Changes to a minibinder against an archaeal ACT domain-containing protein

The starting design is a helical minibinder of 94 residues that lies across a helix of its target and the neighboring loop and strand. The target is an ACT domain-containing protein from Archaea, possibly a single domain of it. All structures and binding outcomes here are computed, not measured.

Target sequence: MKQVTVIVADEVGKLADVSFILGKSKINIDSISVGKVGDKSIINLMVKNEERASSVLEANGYQCLKSDVLVVRLFNQPGELAKLTKLLSDNKVSVESATVVTQGPKYSLYSMKVDKHSKAEKVLGNYLRIED

Starting design: SHNSRPLSDKEVEHIVAIVAKRAGMTEESQEVFRQLLKRIGIKYAGLAIYLVKAVDAGDIPNARNTLAQLKEIFKDDKEVQRKAQELFDLLVAQ

Predicted structure:
């Protein structure tokens, strides 16, 4: 299973539309869950075929972050990103880039590229769970 | 302890309006769906919506898997389990 992240306006209509599209297109899913950052809903999908899932959603006007990046929700506190990159570095994973995708008052959502993706997933564990 | 924000009545009706029209739900299945949404909250509403559309699309294997996921997530809430099963049964019977 692979994670696909969909960032939409924080409206139940968008959640309904995304969920409906996946069912209509018969995308095999393991889970759908939702977190929030600011005025955005962060829809977490665990799917067998990430390319098919992302292609279907993109064809319907939704932007997706796929498993080639790591998506994390971090507190808006000084040093939170540095703490995460140090954890990865201590486990011999280098952060190649980190971009703020969405800012909220308490949390911000980051998209990160790393050199060792599978190892980073194991190291980060619950940091990758964006669920409310 | 599912830590899921309850959906407001307005939010539930918005979801039901969208899904029922697109999936052709009976009034009975809509009421069960409404009650299920109220209990599972925002975090898991997407699974319930996916369940409805998977049945409507004839994808029974994925619908059964989603039903099993809802039951496992809410293994400590027999009412959710009953409502999810009832919804599935009503949708298949349509």
């Amino acid at each position: 299973m692979k994670q696909v992240t969909v960032i939409v306006a924080d409206e139940v209509g968008k959640l309904a539309d995304v969920s409906f599209i996946l069912g209509k297109s018969k995308i095999n899913i393991d889970s759908i869950s939702v977190g929030k950052v600011g005025d955005k809903s962060i829809i977490n999908l665990m799917v067998k075929n990430e390319e098919r899932a992302s292609s279907v959603l993109e064809a319907n006007g939704y932007q997706c972050l796929k498993s080639d990046v790591l998506v994390v929700r971090l507190f808006n506190q000084p040093g939170e990103l540095a703490k995460l990159t140090k954890l990865l570095s201590d486990n011999k994973v280098s952060v190649e880039s980190a971009t703020v995708v969405t800012q909220g008052p308490k949390y911000s959502l980051y998209s990160m590229k790393v050199d060792k993706h599978s190892k980073a997933e194991k190291v980060l564990g619950n940091y990758l769970r964006i669920e409310d | 302890s599912h830590n899921s924000r309850p959906l407001s009545d307005k939010e539930v009706e918005h979801i039901v309006a969208i899904v029922a029209k697109r999936a052709g739900m009976t009034e009975e299945s809509q009421e069960v769906f409404r009650q299920l949404l109220k209990r599972i909250g925002i975090k898991y509403a997407g699974l319930a919506i996916y369940l409805v559309k998977a049945v409507d699309a004839g994808d029974i294997p994925n619908a059964r898997n989603t039903l099993a996921q809802l039951k496992e997530i809410f293994k400590d809430d027999k009412e959710v389990q009953r409502k999810a099963q009832e919804l599935f049964d009503l949708l298949v019977a349509q």

Binder helix 1 meets target V12, A16, D17 and F20. Helix 3 runs along the target helix from A16 to K24 and also reaches I32 and E131, while helix 4 makes hydrogen bonds to target residues 28 to 30. Each step alters one binder residue in the incumbent, the best design so far.

The first step, A to H at position 54 in helix 3, is computed to be strongly unfavorable. The alanine only grazes target G23, and the histidine variant has no reliable bound model. A rigid ring may be hard to fit there, but the design stays as it was.

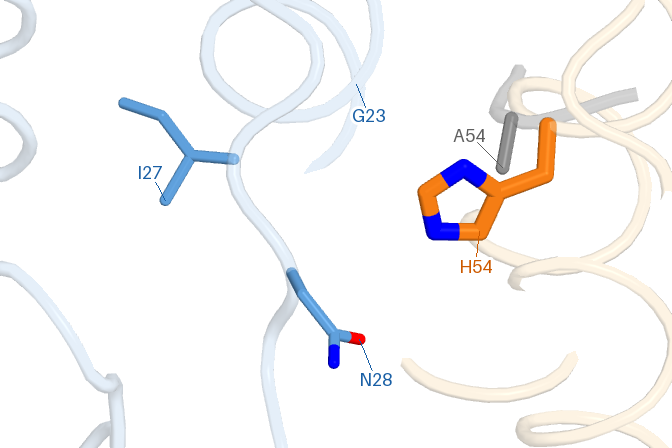
A to H at position 54 near target G23, I27 and N28, with the old side chain gray, the new one orange and target residues blue. Each close-up shows one of several predicted models, with close polar atoms joined by dashes; the discussion ignores those that don't recur across predictions.

E to K at position 11 in helix 1 is computed to be highly unfavorable. The glutamate rests against target V12, and with lysine the complex cannot be modelled with confidence. That nonpolar contact does not explain why reversing the charge costs so much.

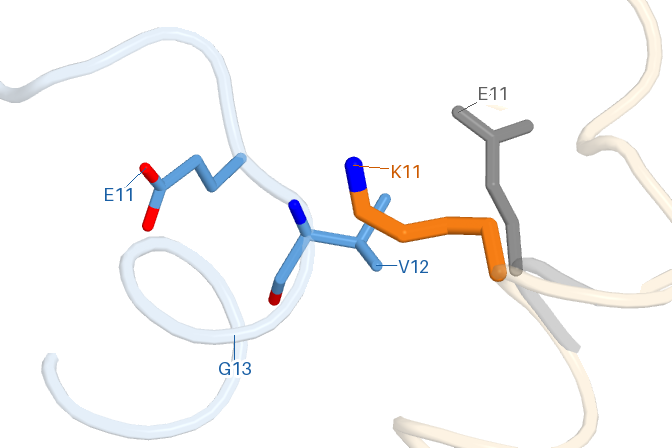
E to K at position 11, laid onto the earlier pose, near target E11, V12 and G13.

For I to S at position 15, the computed effect is strongly unfavorable. The isoleucine also covers target V12, and the serine variant has no dependable placement. A small polar side chain probably leaves this hydrophobic spot exposed.

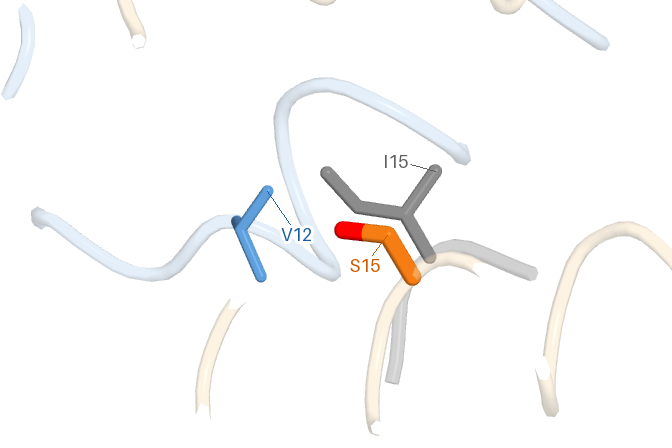
I to S at position 15 beside target V12.

K to E at position 43 in helix 3 is computed to be very unfavorable. The lysine lies against target E131 and D132, forming a salt bridge with E131. The variant's binding mode is uncertain, plausibly because glutamate is repelled by these acids.

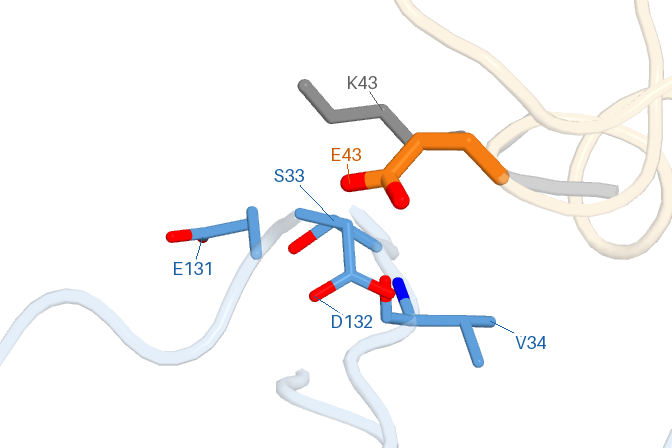
K to E at position 43 near target S33, V34, E131 and D132.

Next comes E to V at position 11, computed to be unfavorable by a wide margin. Valine might seem a natural partner for target V12, yet no reliable complex emerges. Both replacements remove the acid, which may matter in a way the contacts do not show. The starting design is still the incumbent.

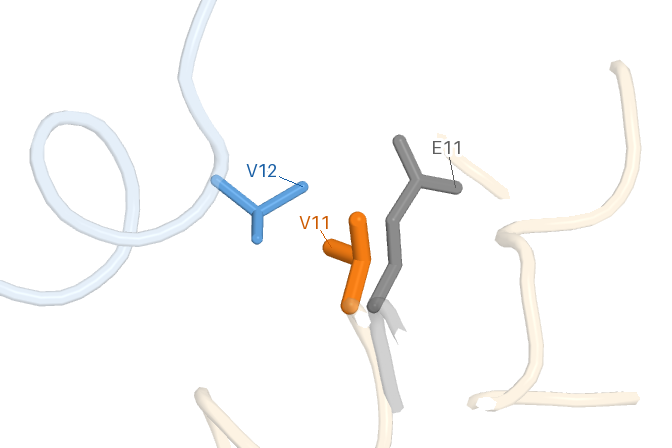
E to V at position 11, laid onto the earlier pose, beside target V12.

Q to K at position 69 in helix 4 is computed to be favorable, and the change is kept. Glutamine touches target D30 and hydrogen-bonds to its backbone, whereas lysine forms a salt bridge with its side chain. A long, positive residue suits this acid, though the charge need not be the reason for the gain.

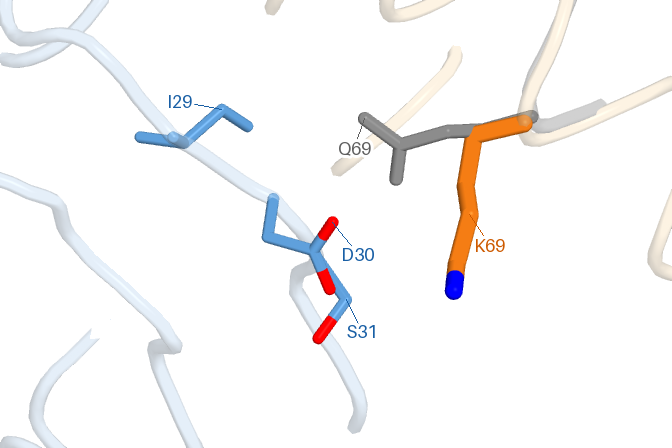
Q to K at position 69 near target I29, D30 and S31.

The computed result of Y to N at position 50 in helix 3 is strongly unfavorable, so tyrosine stays. It nestles against target L22, G23 and I29 and hydrogen-bonds to the backbone of I27. The asparagine variant cannot be placed confidently, suggesting that this incumbent depends on the ring's reach or packing.

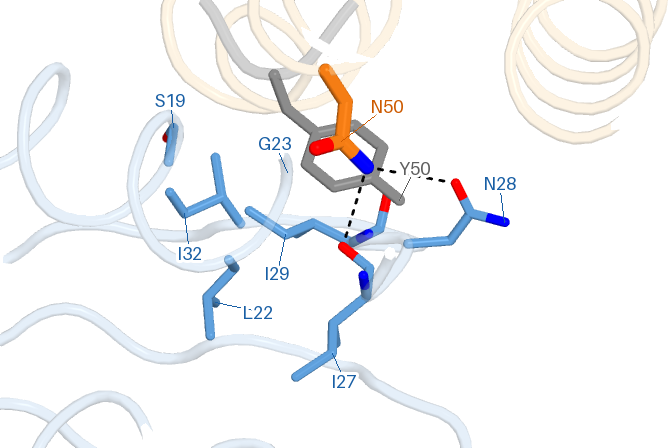
Y to N at position 50 among target S19, L22, G23, I27, N28, I29 and I32.

K to G at position 53 in helix 3 is computed to be favorable and joins the incumbent. The lysine lies across target F20, G23 and K24, while glycine makes a backbone-to-backbone hydrogen bond with K24. Binder I15, I18 and V19 gain contacts with target A16, G13 and F20, respectively. Binder L47 loses target S31 and I32, and binder K43 loses a backbone bond to target V34. Removing the side chain probably lets the helices settle closer, and it takes a positive charge away from target K24.

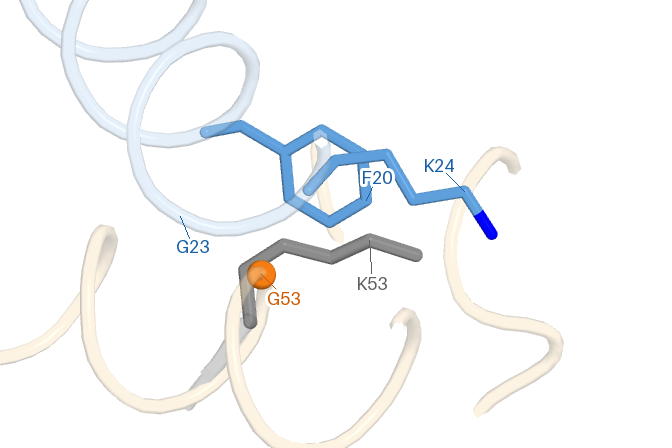
K to G at position 53 opposite target F20, G23 and K24.

D to E at position 56 in helix 3 is computed to be neutral and is not kept. By now the aspartate touches target F20 and K24, with a salt bridge and a backbone hydrogen bond to K24. Glutamate preserves all but the hydrogen bond, so either length seems acceptable.

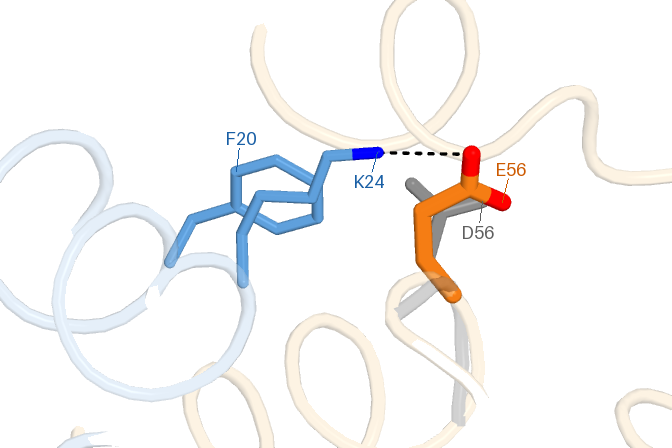
D to E at position 56 beside target F20 and K24.

In the loop after helix 3, D to E at position 59 makes little computed difference. Both acids rest against target K26. Nearby contacts trade off, with binder N62 gaining a hydrogen bond to target N28 as binder K69 loses one to the backbone of target I29, among other shifts. Aspartate remains.

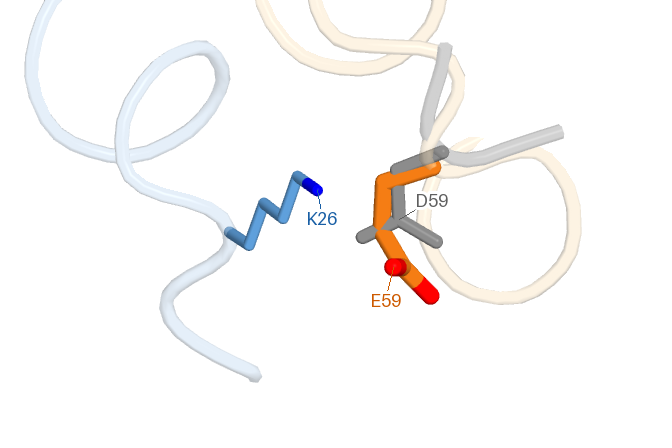
D to E at position 59 beside target K26.

K to V at position 43 is computed to be neutral, leaving the incumbent unchanged. The salt bridge to target E131 disappears, and valine just brushes target I32. The bridge is dispensable here, which suggests that the earlier glutamate suffered from its negative charge, although the background has since changed.

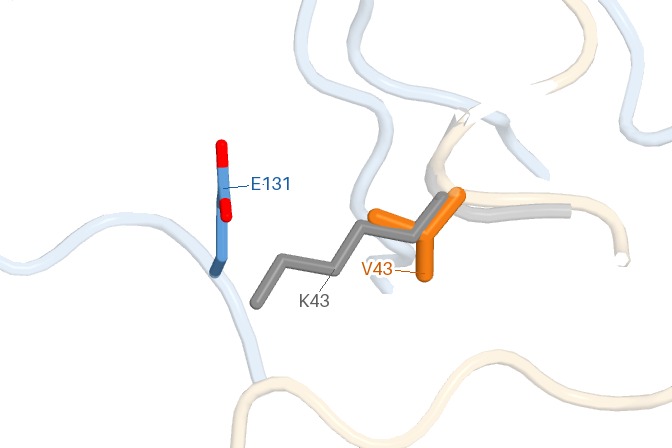
K to V at position 43 near target E131.

On the present incumbent, Y to N at position 50 is computed to be favorable, and it is carried forward. Asparagine gives up the ring's contacts with target L22 and G23 but still touches I29, keeps hydrogen bonds to the backbone of I27 and I29, and adds one to that of S19. Binder I42, K43 and L47 gain contacts with target L15, I32 and I29, respectively, while binder V19 leaves target F20.

The only sequence difference from the earlier attempt is glycine at binder position 53. A plausible reading is that the closer approach it allows brings the short amide within reach of the target backbone.

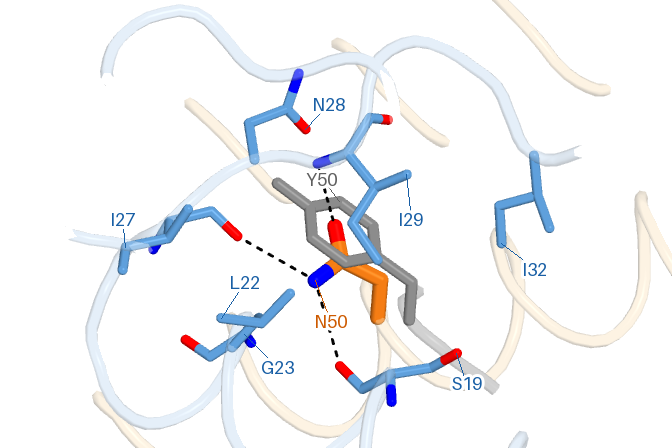
Y to N at position 50 among target S19, L22, G23, I27, N28, I29 and I32.

R to I at position 22 in helix 1 comes out neutral in the computation and is set aside. Isoleucine loses the arginine's salt bridge to target D17 but still leans on target F20. Nonpolar contact with the ring may be sufficient.

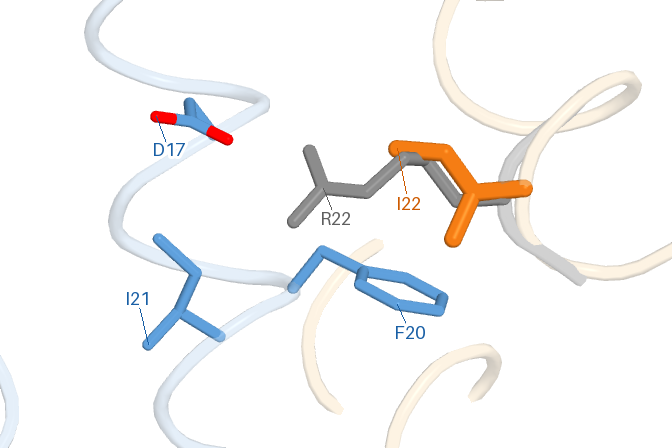
R to I at position 22 near target D17, F20 and I21.

D to Y at position 56 is computed to be neutral, and aspartate stays. Tyrosine touches target F20 and K24 without the salt bridge or backbone hydrogen bond to K24. All the residues tried here share that packing, so it may matter more than charge.

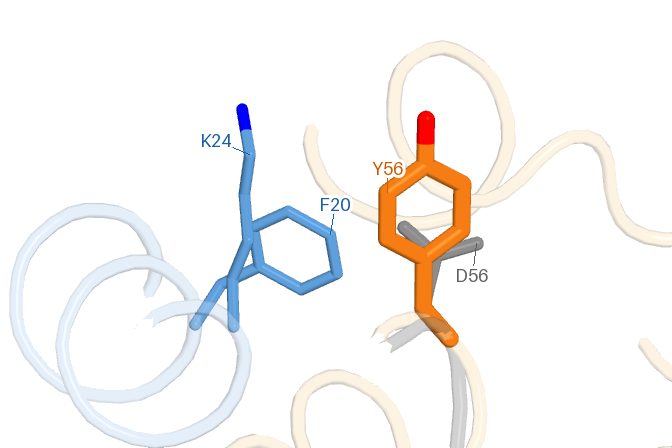
D to Y at position 56 beside target F20 and K24.

With K to W at position 69, computed binding is about level, and lysine is retained. In this incumbent the lysine has both a salt bridge to target D30 and a hydrogen bond to its backbone. Tryptophan keeps only the latter, and binder N62 loses contact with target N28. Positive charge thus appears optional, and the contacts do not fully explain the earlier gain over glutamine.

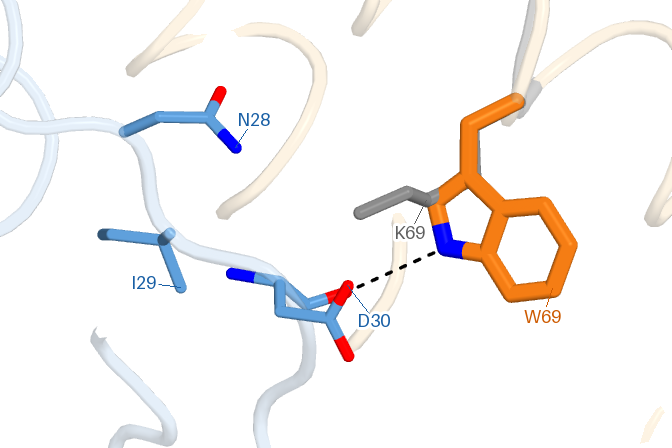
K to W at position 69 near target N28, I29 and D30.

A to Q at position 54 is computed to be neutral and is not adopted. Alanine lightly touches target G23 and K24, while glutamine sits against G23 and hydrogen-bonds to N28. Among other shifts, binder N62 gains a hydrogen bond to target N28 and binder T66 loses one. Size alone seems not to explain the histidine result, and either flexibility or the changed background could account for the difference.

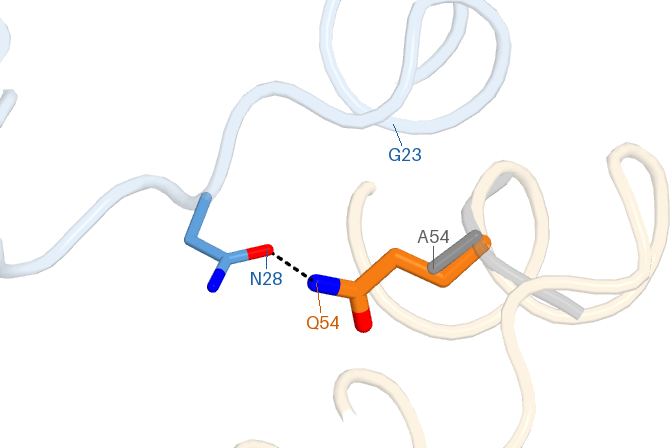
A to Q at position 54 near target G23 and N28.

H to R at position 14 in helix 1 is computed to be neutral, so histidine stays. It only skims target V12 and G13, whereas arginine forms a salt bridge with target D10. A charge pair at the edge of the site probably adds little.

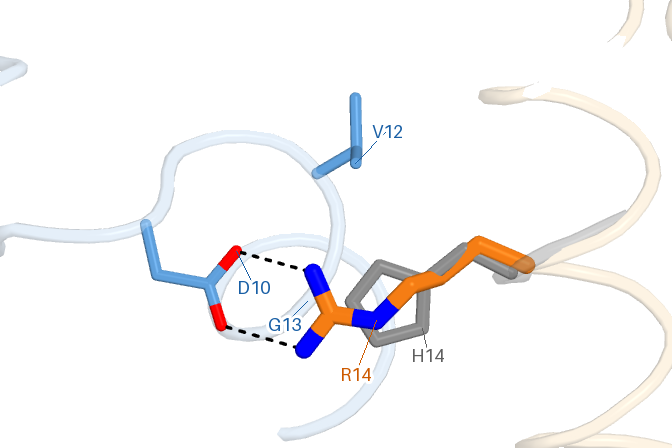
H to R at position 14 near target D10, V12 and G13.

The best design carries Q to K at position 69, K to G at position 53 and Y to N at position 50. It is computed to be far more favorable than the start, with a confidently predicted interface.

Final design: SHNSRPLSDKEVEHIVAIVAKRAGMTEESQEVFRQLLKRIGIKYAGLAINLVGAVDAGDIPNARNTLAKLKEIFKDDKEVQRKAQELFDLLVAQ

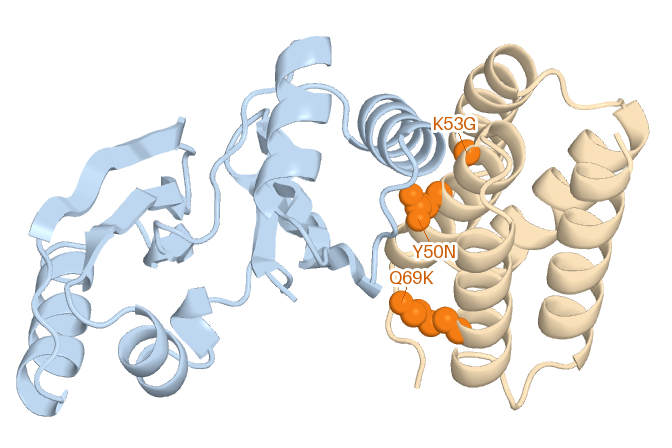
The whole final complex, with the target pale blue, the binder pale orange and side chains that differ from the start as orange spheres.

The predictions favor a binder that approaches the target helix closely, with glycine at position 53 opposite target K24 and asparagine at 50 bonding to the backbone of target S19, I27 and I29. Around this pair, hydrophobic side chains cover the target: binder I15 on V12 and A16, I42 on L15 and V34, L47 on I29 and I32, and I49 on A16, S19 and F20. Of these, only I15 is tested by a change. Glutamate is preferred at binder position 11, and lysine or tryptophan suits position 69 beside target D30.

Binder positions 14, 22, 56 and 59 tolerate the alternatives tried, and individual salt bridges seem to count for little. The predictions argue against lysine or valine at 11, serine at 15, glutamate at 43 and histidine at 54, all tested only in the starting design, and against asparagine at 50 while lysine still occupies 53.